Designing a nanobody against Xenopus laevis ubiquitin carboxyl-terminal hydrolase 42-like

The starting design is a nanobody (VHH) that meets its target, ubiquitin carboxyl-terminal hydrolase 42-like, with all three CDR loops. Every structure and binding outcome here is computed rather than measured. Residues are numbered sequentially along each chain, not by an antibody scheme.

Target sequence: MFFCLAVTCLNCTEASDTYDQFMDIQLDIRMSNSINQALCQYVQPEQLGECSYRCSKCHQMVTALKTVTVHQPSNVLTLCLNRFDIFSNRKIKKSVAYPECLDLRCYTSEPNGTPILYNLYAVLVHAGTTCNSGHYFCYVKGPNGNWYKMNDNSVTSVDIKIVLKQEAYLLFYIRYVLFTLSFL

Starting binder: QVQLVESGGGSVQPGESLRLSCQASGRNIVFFSMAWYRQAPGKQRELVARISSNGITEYGDSAWGRFTISRDNTRNTVYLQMTSLNVEDTAVYYCNGILGHKGLYPGGNDYWGRGTQVTVSS

Co-folded model of the target and the binder:
């Protein structure tokens, strides 16, 4: 998945864009109650420090904004809910809502285009109080559309309402391919 | 291509101070979370200090109160000011950069310097 990393000069309004590949989206959940809110926060412009950026058009040190947006979406979208503090070994146990169907369009570098639709197909849950201890289990959508809880050797059928209420650590989405049929 | 080059290492006596520098090239560090790690002989590499792309700092227990991480985006450089050094601070110190909007941990592209030796001996 490619991202657009942009710096916008606040003196001349010129943008400097670079494109980098990332495997997933790391979401800060401290101020958000849903992945939609967390994605909105992810793409919000942030001001760099005063006169901390050299603008190639102005040829001087300026104040600038930085932004990160999805540029080239992939078929698989992985969202990581950032629950662990690397120094304190503490876990954020906050509940964060996530939908079965996600439209990624408004979090991209072209926010006014057609919808980019994804379906949830897996949820990874960490059970425990610290990042170095606990247990992982997952929920997976089978080819029949039914959901299953996979916990070590145990596989049990579950209702999607249970899947959507988990304290998720990783969310796995797959893109709809309905547009491939539209040109026939 | 991103390169990180550490400097400012050397030999000092207990109680003395050193300032390490990490010069980045190839990319502007404004999108990077920057960190200092260290590795003593026979030990695992440990995180010493981290500074996010917007300047938020975090310290490991061994560094708290003695070391200060800072960044100068205008010089594309990250610093580690070390004070009150002791023998247990003897290690190779590595600069690390992670490319990402929030400077949050893993899943981003990371880069490492070659390291600079710090030796504290009486």
């Amino acid at each position: 998945m490619f991202f657009c990393l942009a710096v916008t000069c606040l003196n001349c309004t010129e943008a400097s864009d670079t494109y980098d590949q990332f495997m997933d989206i790391q979401l800060d959940i401290r101020m958000s109650n849903s992945i939609n809110q967390a994605l909105c926060q992810y793409v919000q412009p942030e001001q760099l420090g005063e006169c901390s950026y050299r603008c190639s058009k102005c040829h001087q040190m300026v104040t600038a904004l930085k932004t990160v947006t999805v540029h080239q979406p992939s078929n698989v979208l992985t969202l990581c809910l950032n629950r662990f503090d690397i120094f304190s070994n503490r876990k954020i146990k906050k509940s964060v809502a996530y939908p079965e169907c996600l439209d990624l369009r408004c979090y991209t570098s072209e926010p006014n285009g057609t919808p980019i639709l994804y379906n949830l197909y897996a949820v990874l849950v960490h059970a425990g109080t610290t990042c170095n201890s606990g247990h992982y289990f997952c929920y997976v959508k089978g080819p029949n559309g039914n959901w299953y809880k996979m916990n070590d050797n145990s596989v049990t059928s579950v209702d999607i309402k249970i899947v959507l209420k988990q304290e998720a650590y990783l969310l796995f989405y797959i893109r709809y391919v309905l547009f491939t049929l539209s040109f026939l | 291509q991103v390169q990180l080059v550490e400097s400012g290492g050397g030999s000092v006596q207990p109680g003395e101070s050193l300032r390490l520098s990490c010069q980045a090239s190839g990319r502007n560090i404004v999108f990077f979370s920057m960190a200092w790690y260290r590795q003593a002989p026979g030990k695992q590499r440990e995180l010493v200090a981290r500074i996010s792309s917007n300047g938020i700092t975090e310290y490991g227990d061994s560094a708290w109160g003695r070391f200060t991480i800072s960044r100068d985006n205008t010089r594309n450089t990250v610093y580690l000011q070390m004070t009150s050094l002791n023998v247990e601070d003897t290690a190779v110190y590595y600069c690390n950069g992670i490319l990402g909007h929030k400077g949050l941990y893993p899943g981003g592209n990371d880069y490492w310097g070659r390291g600079t030796q710090v030796t504290v001996s009486s």

In CDR1, Arg27 hydrogen-bonds to target Thr18 and forms a salt bridge with target Asp20, while Phe31 covers a largely hydrophobic target patch around Leu5, Val7 and Val68. CDR2 reaches target Glu46, Lys66 and Phe87. In CDR3, Leu99 rests on target Leu5, Asp20 and Phe22, and His101 on target Tyr42 and Val68. Each trial mutates the baseline, the best binder so far.

1. Should we expect Arg27Asp, Val30Ile and Tyr105His to boost binding? Result: No, predicted binding is about the same, and the baseline stays. Asp27 keeps the hydrogen bond to target Thr18 but puts a like charge beside target Asp20. Ile30 leaves target Leu48, and His105 grazes target Asn82. New contacts elsewhere may offset the lost salt bridge.

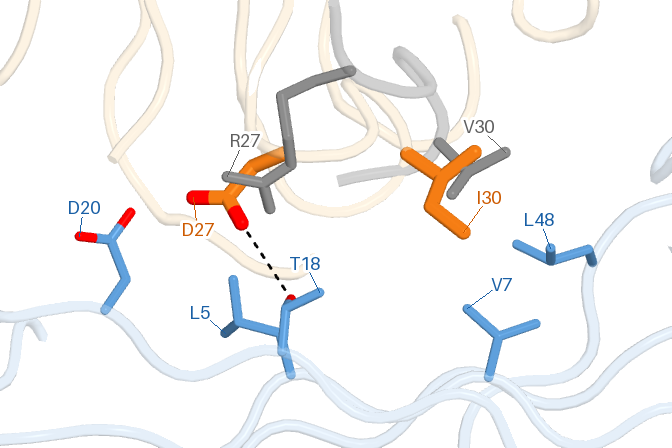
Arg27Asp and Val30Ile, with old side chains gray, new ones orange, and target residues including Thr18, Asp20 and Leu48 blue. In every panel, a dashed line is a polar contact in that particular model; the discussion ignores those that don't recur across predictions.

2. Is Gly100Lys with Tyr105Ser a gain or a loss for binding? Result: A predicted loss, so neither is kept. Lys100 gains a salt bridge to target Glu46, and Ser105 makes only faint contact. However, the pose shifts and hydrogen bonds to target Gln21 and Gln26 disappear, which may outweigh the new charge pair.

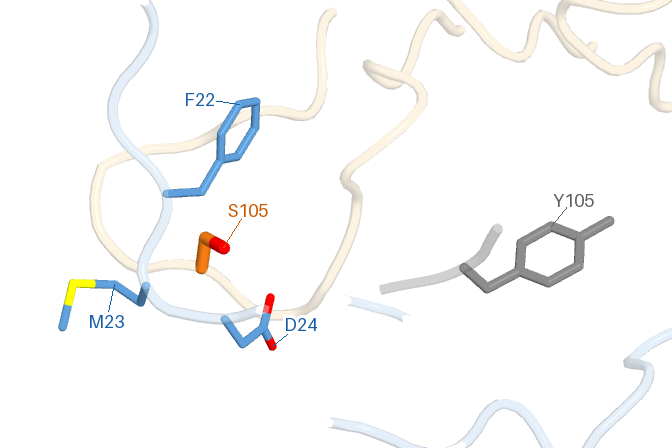
Tyr105Ser near target Phe22, Met23 and Asp24, with the old binder laid onto the new pose.

3. Is Gly100Leu with Gly107His worth synthesizing for tighter binding? Result: Yes, predicted binding improves, and this becomes the baseline. Both CDR3 glycines had scarcely met the target. In a shifted pose, Leu100 makes a backbone hydrogen bond to target Lys66, while His107 hydrogen-bonds to target Met23, Asp24 and Gln26. Histidine can donate and accept such bonds, which plausibly suits this polar stretch, though either mutation could be responsible.

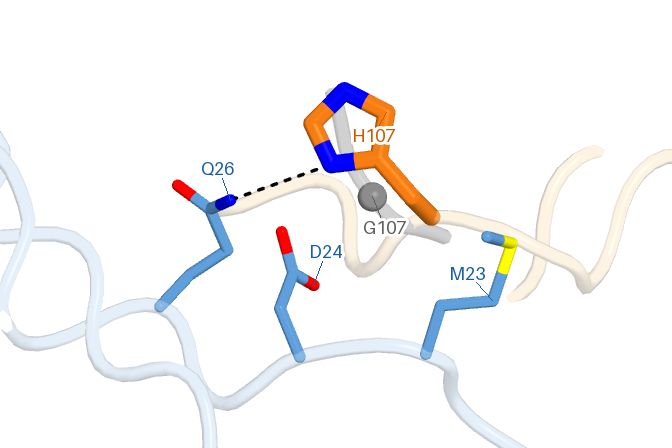
Gly107His with target Met23, Asp24 and Gln26.

4. What outcome would you anticipate from Leu99Arg with Asn109Asp? Result: A large predicted decline, and the baseline stands. Arg99 adds a salt bridge to target Asp20, but Asp109 gives up target Gln21 and Phe22. The pose shifts, and CDR1 loses packing against target Thr18, Leu48 and Ser52.

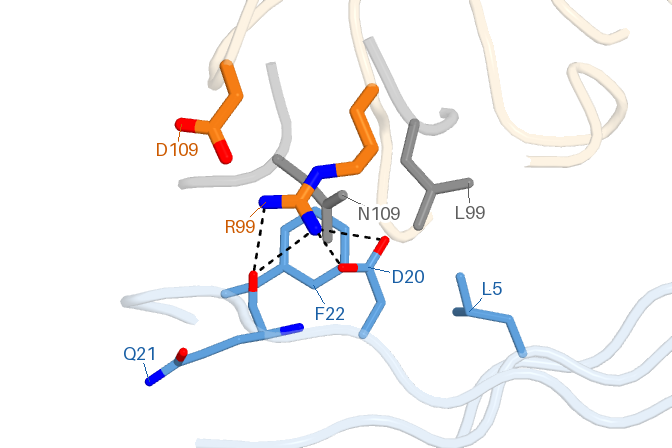
Leu99Arg and Asn109Asp with target Asp20, Gln21 and Phe22.

5. What do His101Trp and His107Lys do to binding? Result: They impair it in the model and are dropped. His101 had held target Tyr42, Lys66 and Val68, and His107 target Met23, Asp24 and Gln26. The pose moves, and neither replacement finds a lasting contact. Bulky tryptophan and flexible lysine may be unable to reproduce the histidines' bonding geometry.

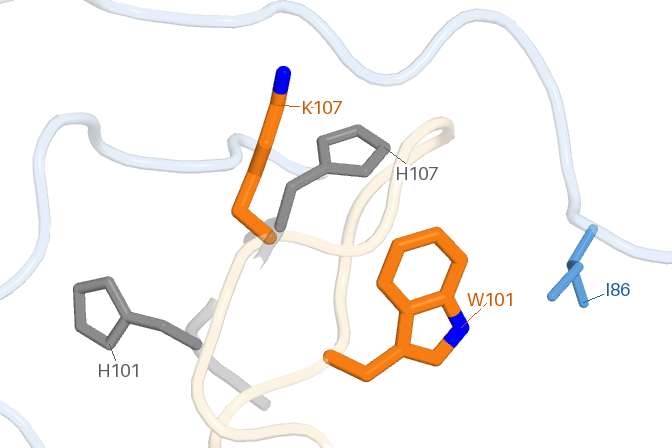
His101Trp and His107Lys with target Ile86, the old binder overlaid on the new pose.

6. Should we expect Phe31Tyr and Leu100Ala to boost binding? Result: No, expect little change; the baseline stays. Tyr31 keeps the old ring's contacts except target Tyr53. Ala100 still bonds to target Lys66 through its backbone, suggesting that leucine's longer side chain is dispensable.

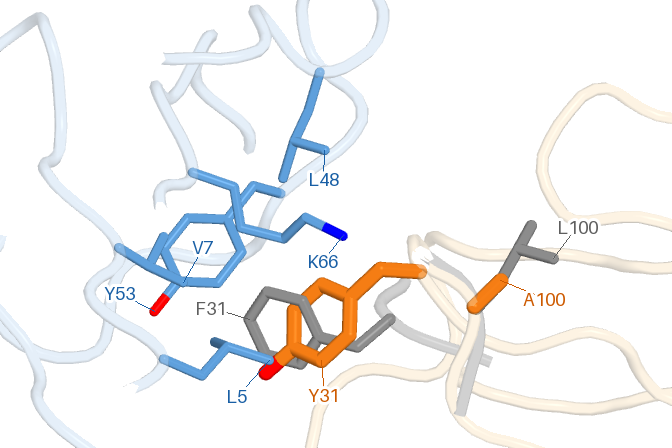
Phe31Tyr and Leu100Ala with target Leu5, Val7, Tyr53 and Lys66.

7. Is Lys102Pro with Pro106Tyr a gain or a loss? Result: A large predicted loss, so both are discarded. Lys102 had hydrogen-bonded to the target backbone at Gln41 and Gln44, and Pro106 had rested on target Phe22. Proline cannot donate those bonds and may distort CDR3, but the variant cannot be placed reliably, so the cause is uncertain.

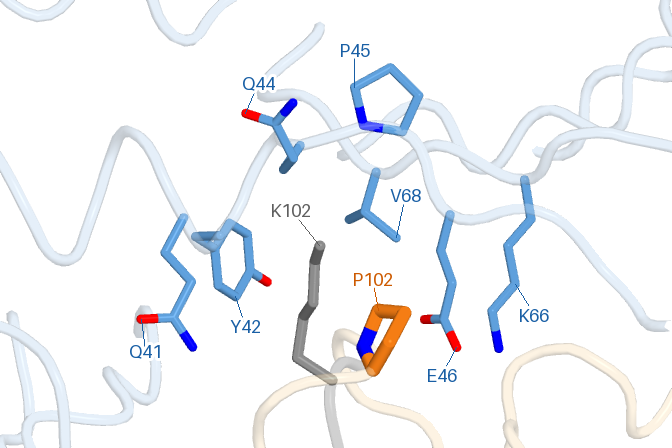
Lys102Pro with target Gln41, Tyr42, Gln44 and Glu46.

8. Is Phe31Tyr with Leu99Arg worth making for tighter binding? Result: No, it is predicted to bind far worse and is set aside. No dependable pose emerges to show new contacts. Tyr31 is tolerated in trial 6, whereas Arg99 also features in the steep decline of trial 4. A long, charged side chain therefore seems ill suited beside target Phe22, despite the nearby target Asp20.

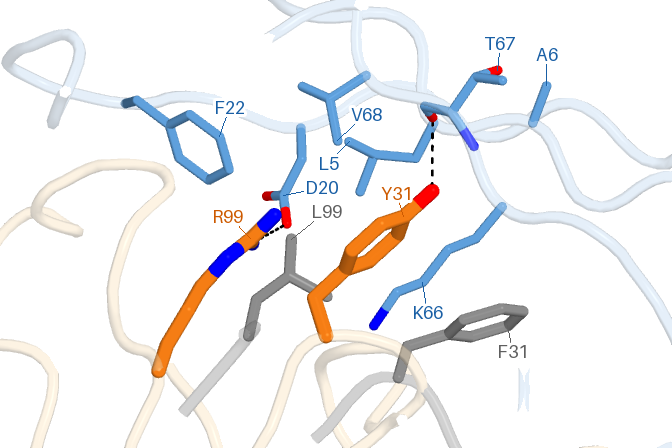
Phe31Tyr and Leu99Arg with target Leu5, Asp20, Phe22 and Lys66.

9. What would you anticipate from Leu100Gly with Leu104Phe? Result: A decline in predicted binding, leaving the baseline in place. The pose shifts, Gly100 loses the bond to target Lys66, and Phe104 loses leucine's packing against target Gln26, Leu27, Asp28 and Asn82. Glycine may loosen the loop, or the larger ring may fit poorly.

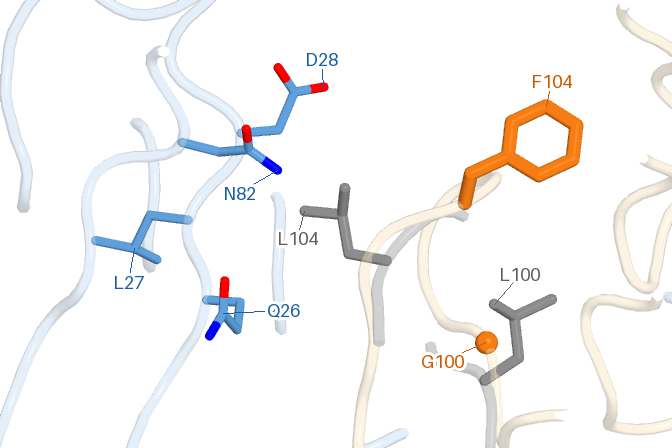
Leu104Phe and Leu100Gly with target Gln26, Leu27, Asp28 and Asn82.

10. What do Asn28Thr and Gly108Glu do to binding? Result: They greatly impair modelled binding and are dropped. The binder adopts a different pose in which neither new residue holds the target, and Asn28's packing on target Tyr53 is gone. Gly108 had skimmed target Gln21 and Met23, where glutamate may lack room.

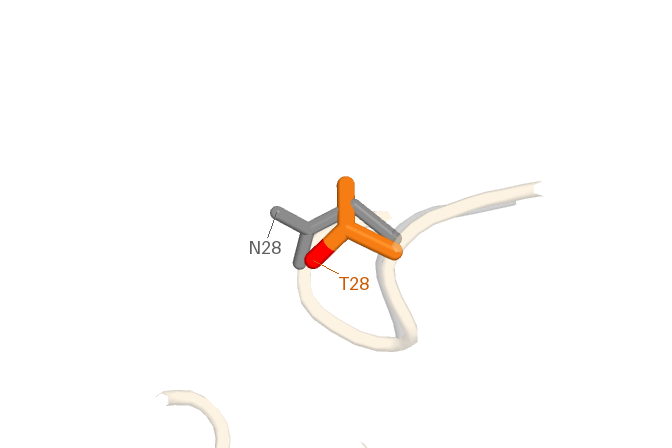
Asn28Thr, with the old binder laid onto the new pose and no target residue near enough to draw.

11. Should we expect Leu99Val and Tyr105Asn to boost binding? Result: No, expect a decline; neither is kept. Val99 only brushes target Phe22, whereas leucine had packed against it and target Asp20, so valine may be too short. Position 105 still grazes target Gln26, while hydrogen bonds from His101 to target Lys66 and Asn109 to target Gln21 disappear.

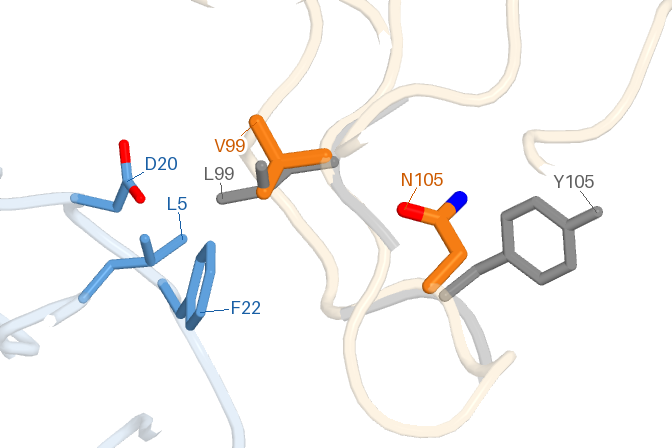
Leu99Val and Tyr105Asn with target Leu5, Asp20 and Phe22.

12. Is the combination of Glu58His, Leu100Ala and Pro106Ile a gain or a loss? Result: A predicted gain, and all three enter the baseline. His58 in CDR2 still packs against target Phe87, and Ala100 keeps its bond to target Lys66. Ile106 reaches target Phe3 as well as Phe22. That added hydrophobic contact may help, although some packing is lost elsewhere and no mutation is tested alone.

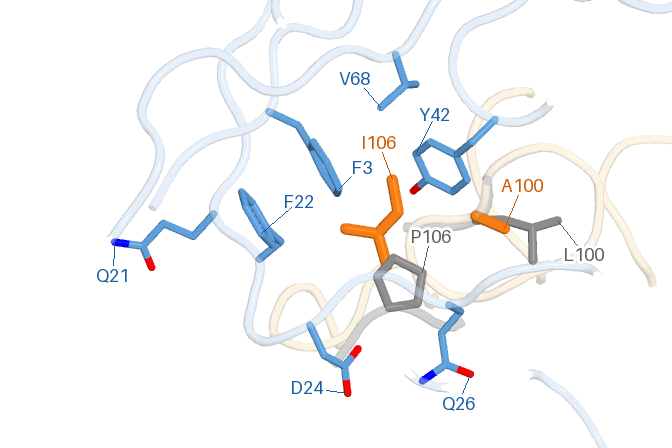
Pro106Ile and Leu100Ala with target Phe3, Phe22, Tyr42 and Val68.

13. Is His58Asn with His101Gly worth synthesizing? Result: No, predicted binding is far worse, and the baseline holds. Asn58 still lies against target Phe87, but Gly101 forfeits the ring's packing and its hydrogen bonds to target Tyr42 and Lys66. The pose shifts, and Ala100 also releases target Lys66. Together with trial 5, this suggests His101 is an anchor.

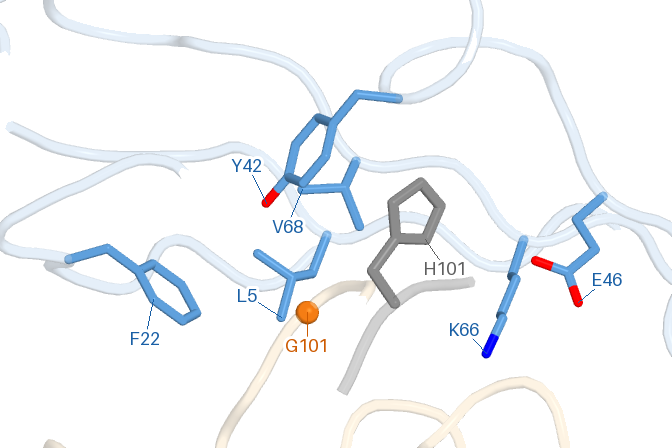
His101Gly with target Phe22, Tyr42, Lys66 and Val68.

14. What would you anticipate from Phe31Leu with Tyr105Leu? Result: A predicted improvement, and both join the baseline. Local contacts do not explain it: Leu31 only brushes the target patch around Leu5 and Val7, and Leu105 remains peripheral. The smaller residue at 31 may let CDR1 settle, since Arg27 gains a hydrogen bond to target Thr18, Asn28 gains one to target Arg54, and Val30 meets target Tyr53.

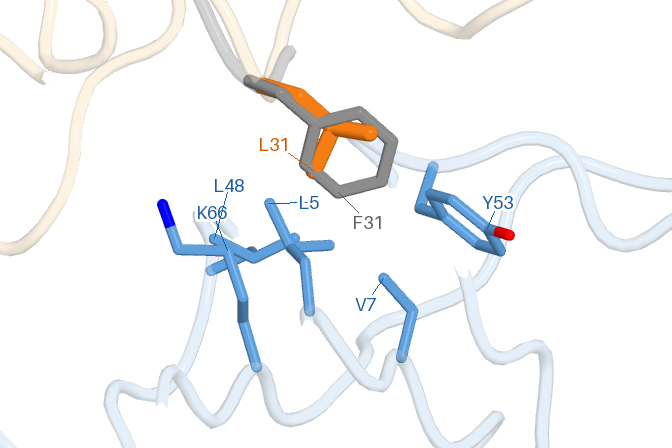
Phe31Leu with target Leu5, Val7, Leu48, Tyr53 and Lys66.

15. What do Leu31Phe and Tyr111His do to binding? Result: They weaken predicted binding and are discarded. Phe31 recovers its packing, but hydrogen bonds from Arg27 to target Thr18 and His101 to target Glu46 vanish. This fits a preference for leucine at 31, though His111, which loses a faint contact with target Asp20, may contribute.

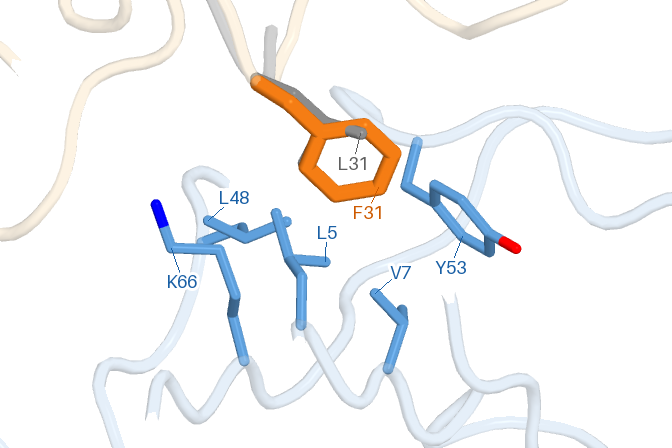
Leu31Phe with target Leu5, Val7, Leu48, Tyr53 and Lys66.

16. Should we expect Leu105Phe and Asn109Arg to boost binding? Result: No, expect about the same; the baseline stays. Phe105 hardly reaches the target, and Arg109 loses the hydrogen bond to target Gln21. Renewed contact between His107 and target Asp24 may compensate.

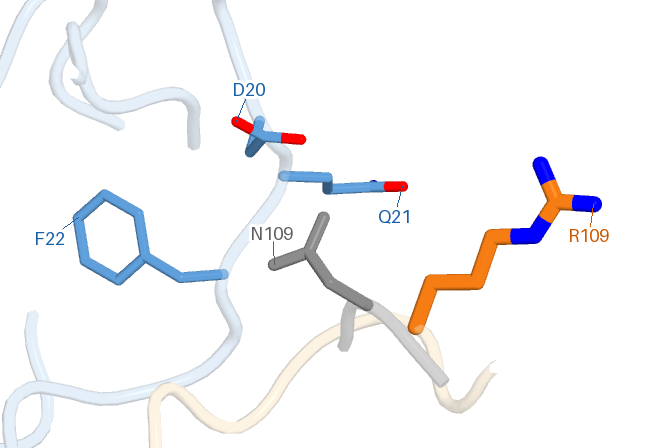
Asn109Arg with target Asp20, Gln21 and Phe22.

17. Is Arg50Lys with Asn109Asp a gain or a loss? Result: Neither, by prediction, so the baseline is unchanged. Position 50 in CDR2 has no stable contact before or after. Asp109 loses the bond to target Gln21, while His107 again picks up target Asp24. This tolerance of Asp109 further implicates Arg99 in trial 4.

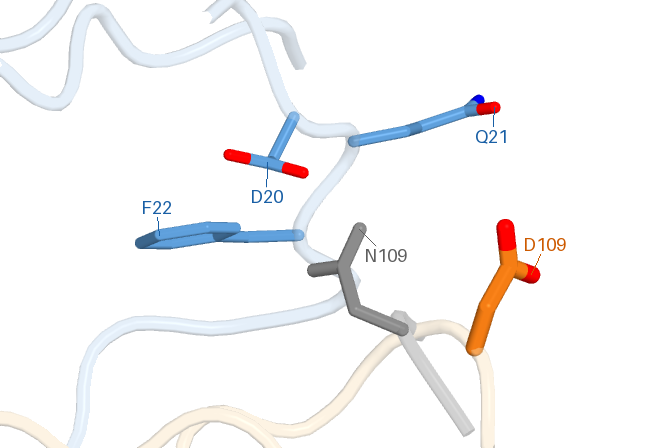
Asn109Asp with target Asp20, Gln21 and Phe22.

The best design comes from trial 14. Relative to the start it carries Phe31Leu, Glu58His, Gly100Ala, Tyr105Leu, Pro106Ile and Gly107His. It is predicted to bind far better, with a confidently modelled interface.

Final binder: QVQLVESGGGSVQPGESLRLSCQASGRNIVLFSMAWYRQAPGKQRELVARISSNGITHYGDSAWGRFTISRDNTRNTVYLQMTSLNVEDTAVYYCNGILAHKGLLIHGNDYWGRGTQVTVSS

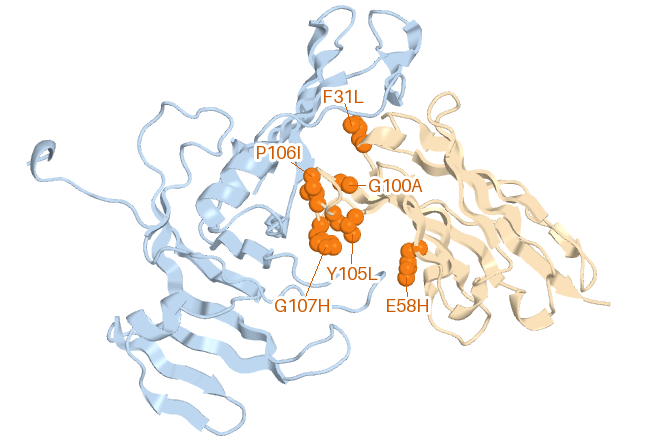
The final complex, with the target pale blue, the binder pale orange and side chains that differ from the start as orange spheres.

The predictions favor a binder whose CDR3 carries much of the interface. They favor histidine at 101, against target Tyr42, Glu46, Lys66 and Val68, and at 107, against target Met23 and Gln26. Lys102 supplies hydrogen bonds to the target backbone, and alanine or leucine at 100 supports the backbone bond to target Lys66. Aliphatic side chains suit the packing sites: Leu99 beside target Asp20, Leu104 beside target Leu27, and Ile106 on target Phe3.

In CDR1, the favored arrangement has Arg27 paired with target Asp20, Asn28 and Val30 against target Tyr53, and probably leucine at 31. In CDR2, Ile56 and His58 cover target Phe87. Binder positions 50, 105 and 109 appear more forgiving.

The predictions argue against arginine or valine at 99, glycine or lysine at 100, and the replacements tried for Asn28, His101, Lys102, Leu104, His107 and Gly108, though each was tested alongside another mutation. Both new salt bridges come with a shifted pose and weaker predicted binding, so judge any added contact by what happens to the rest of the interface.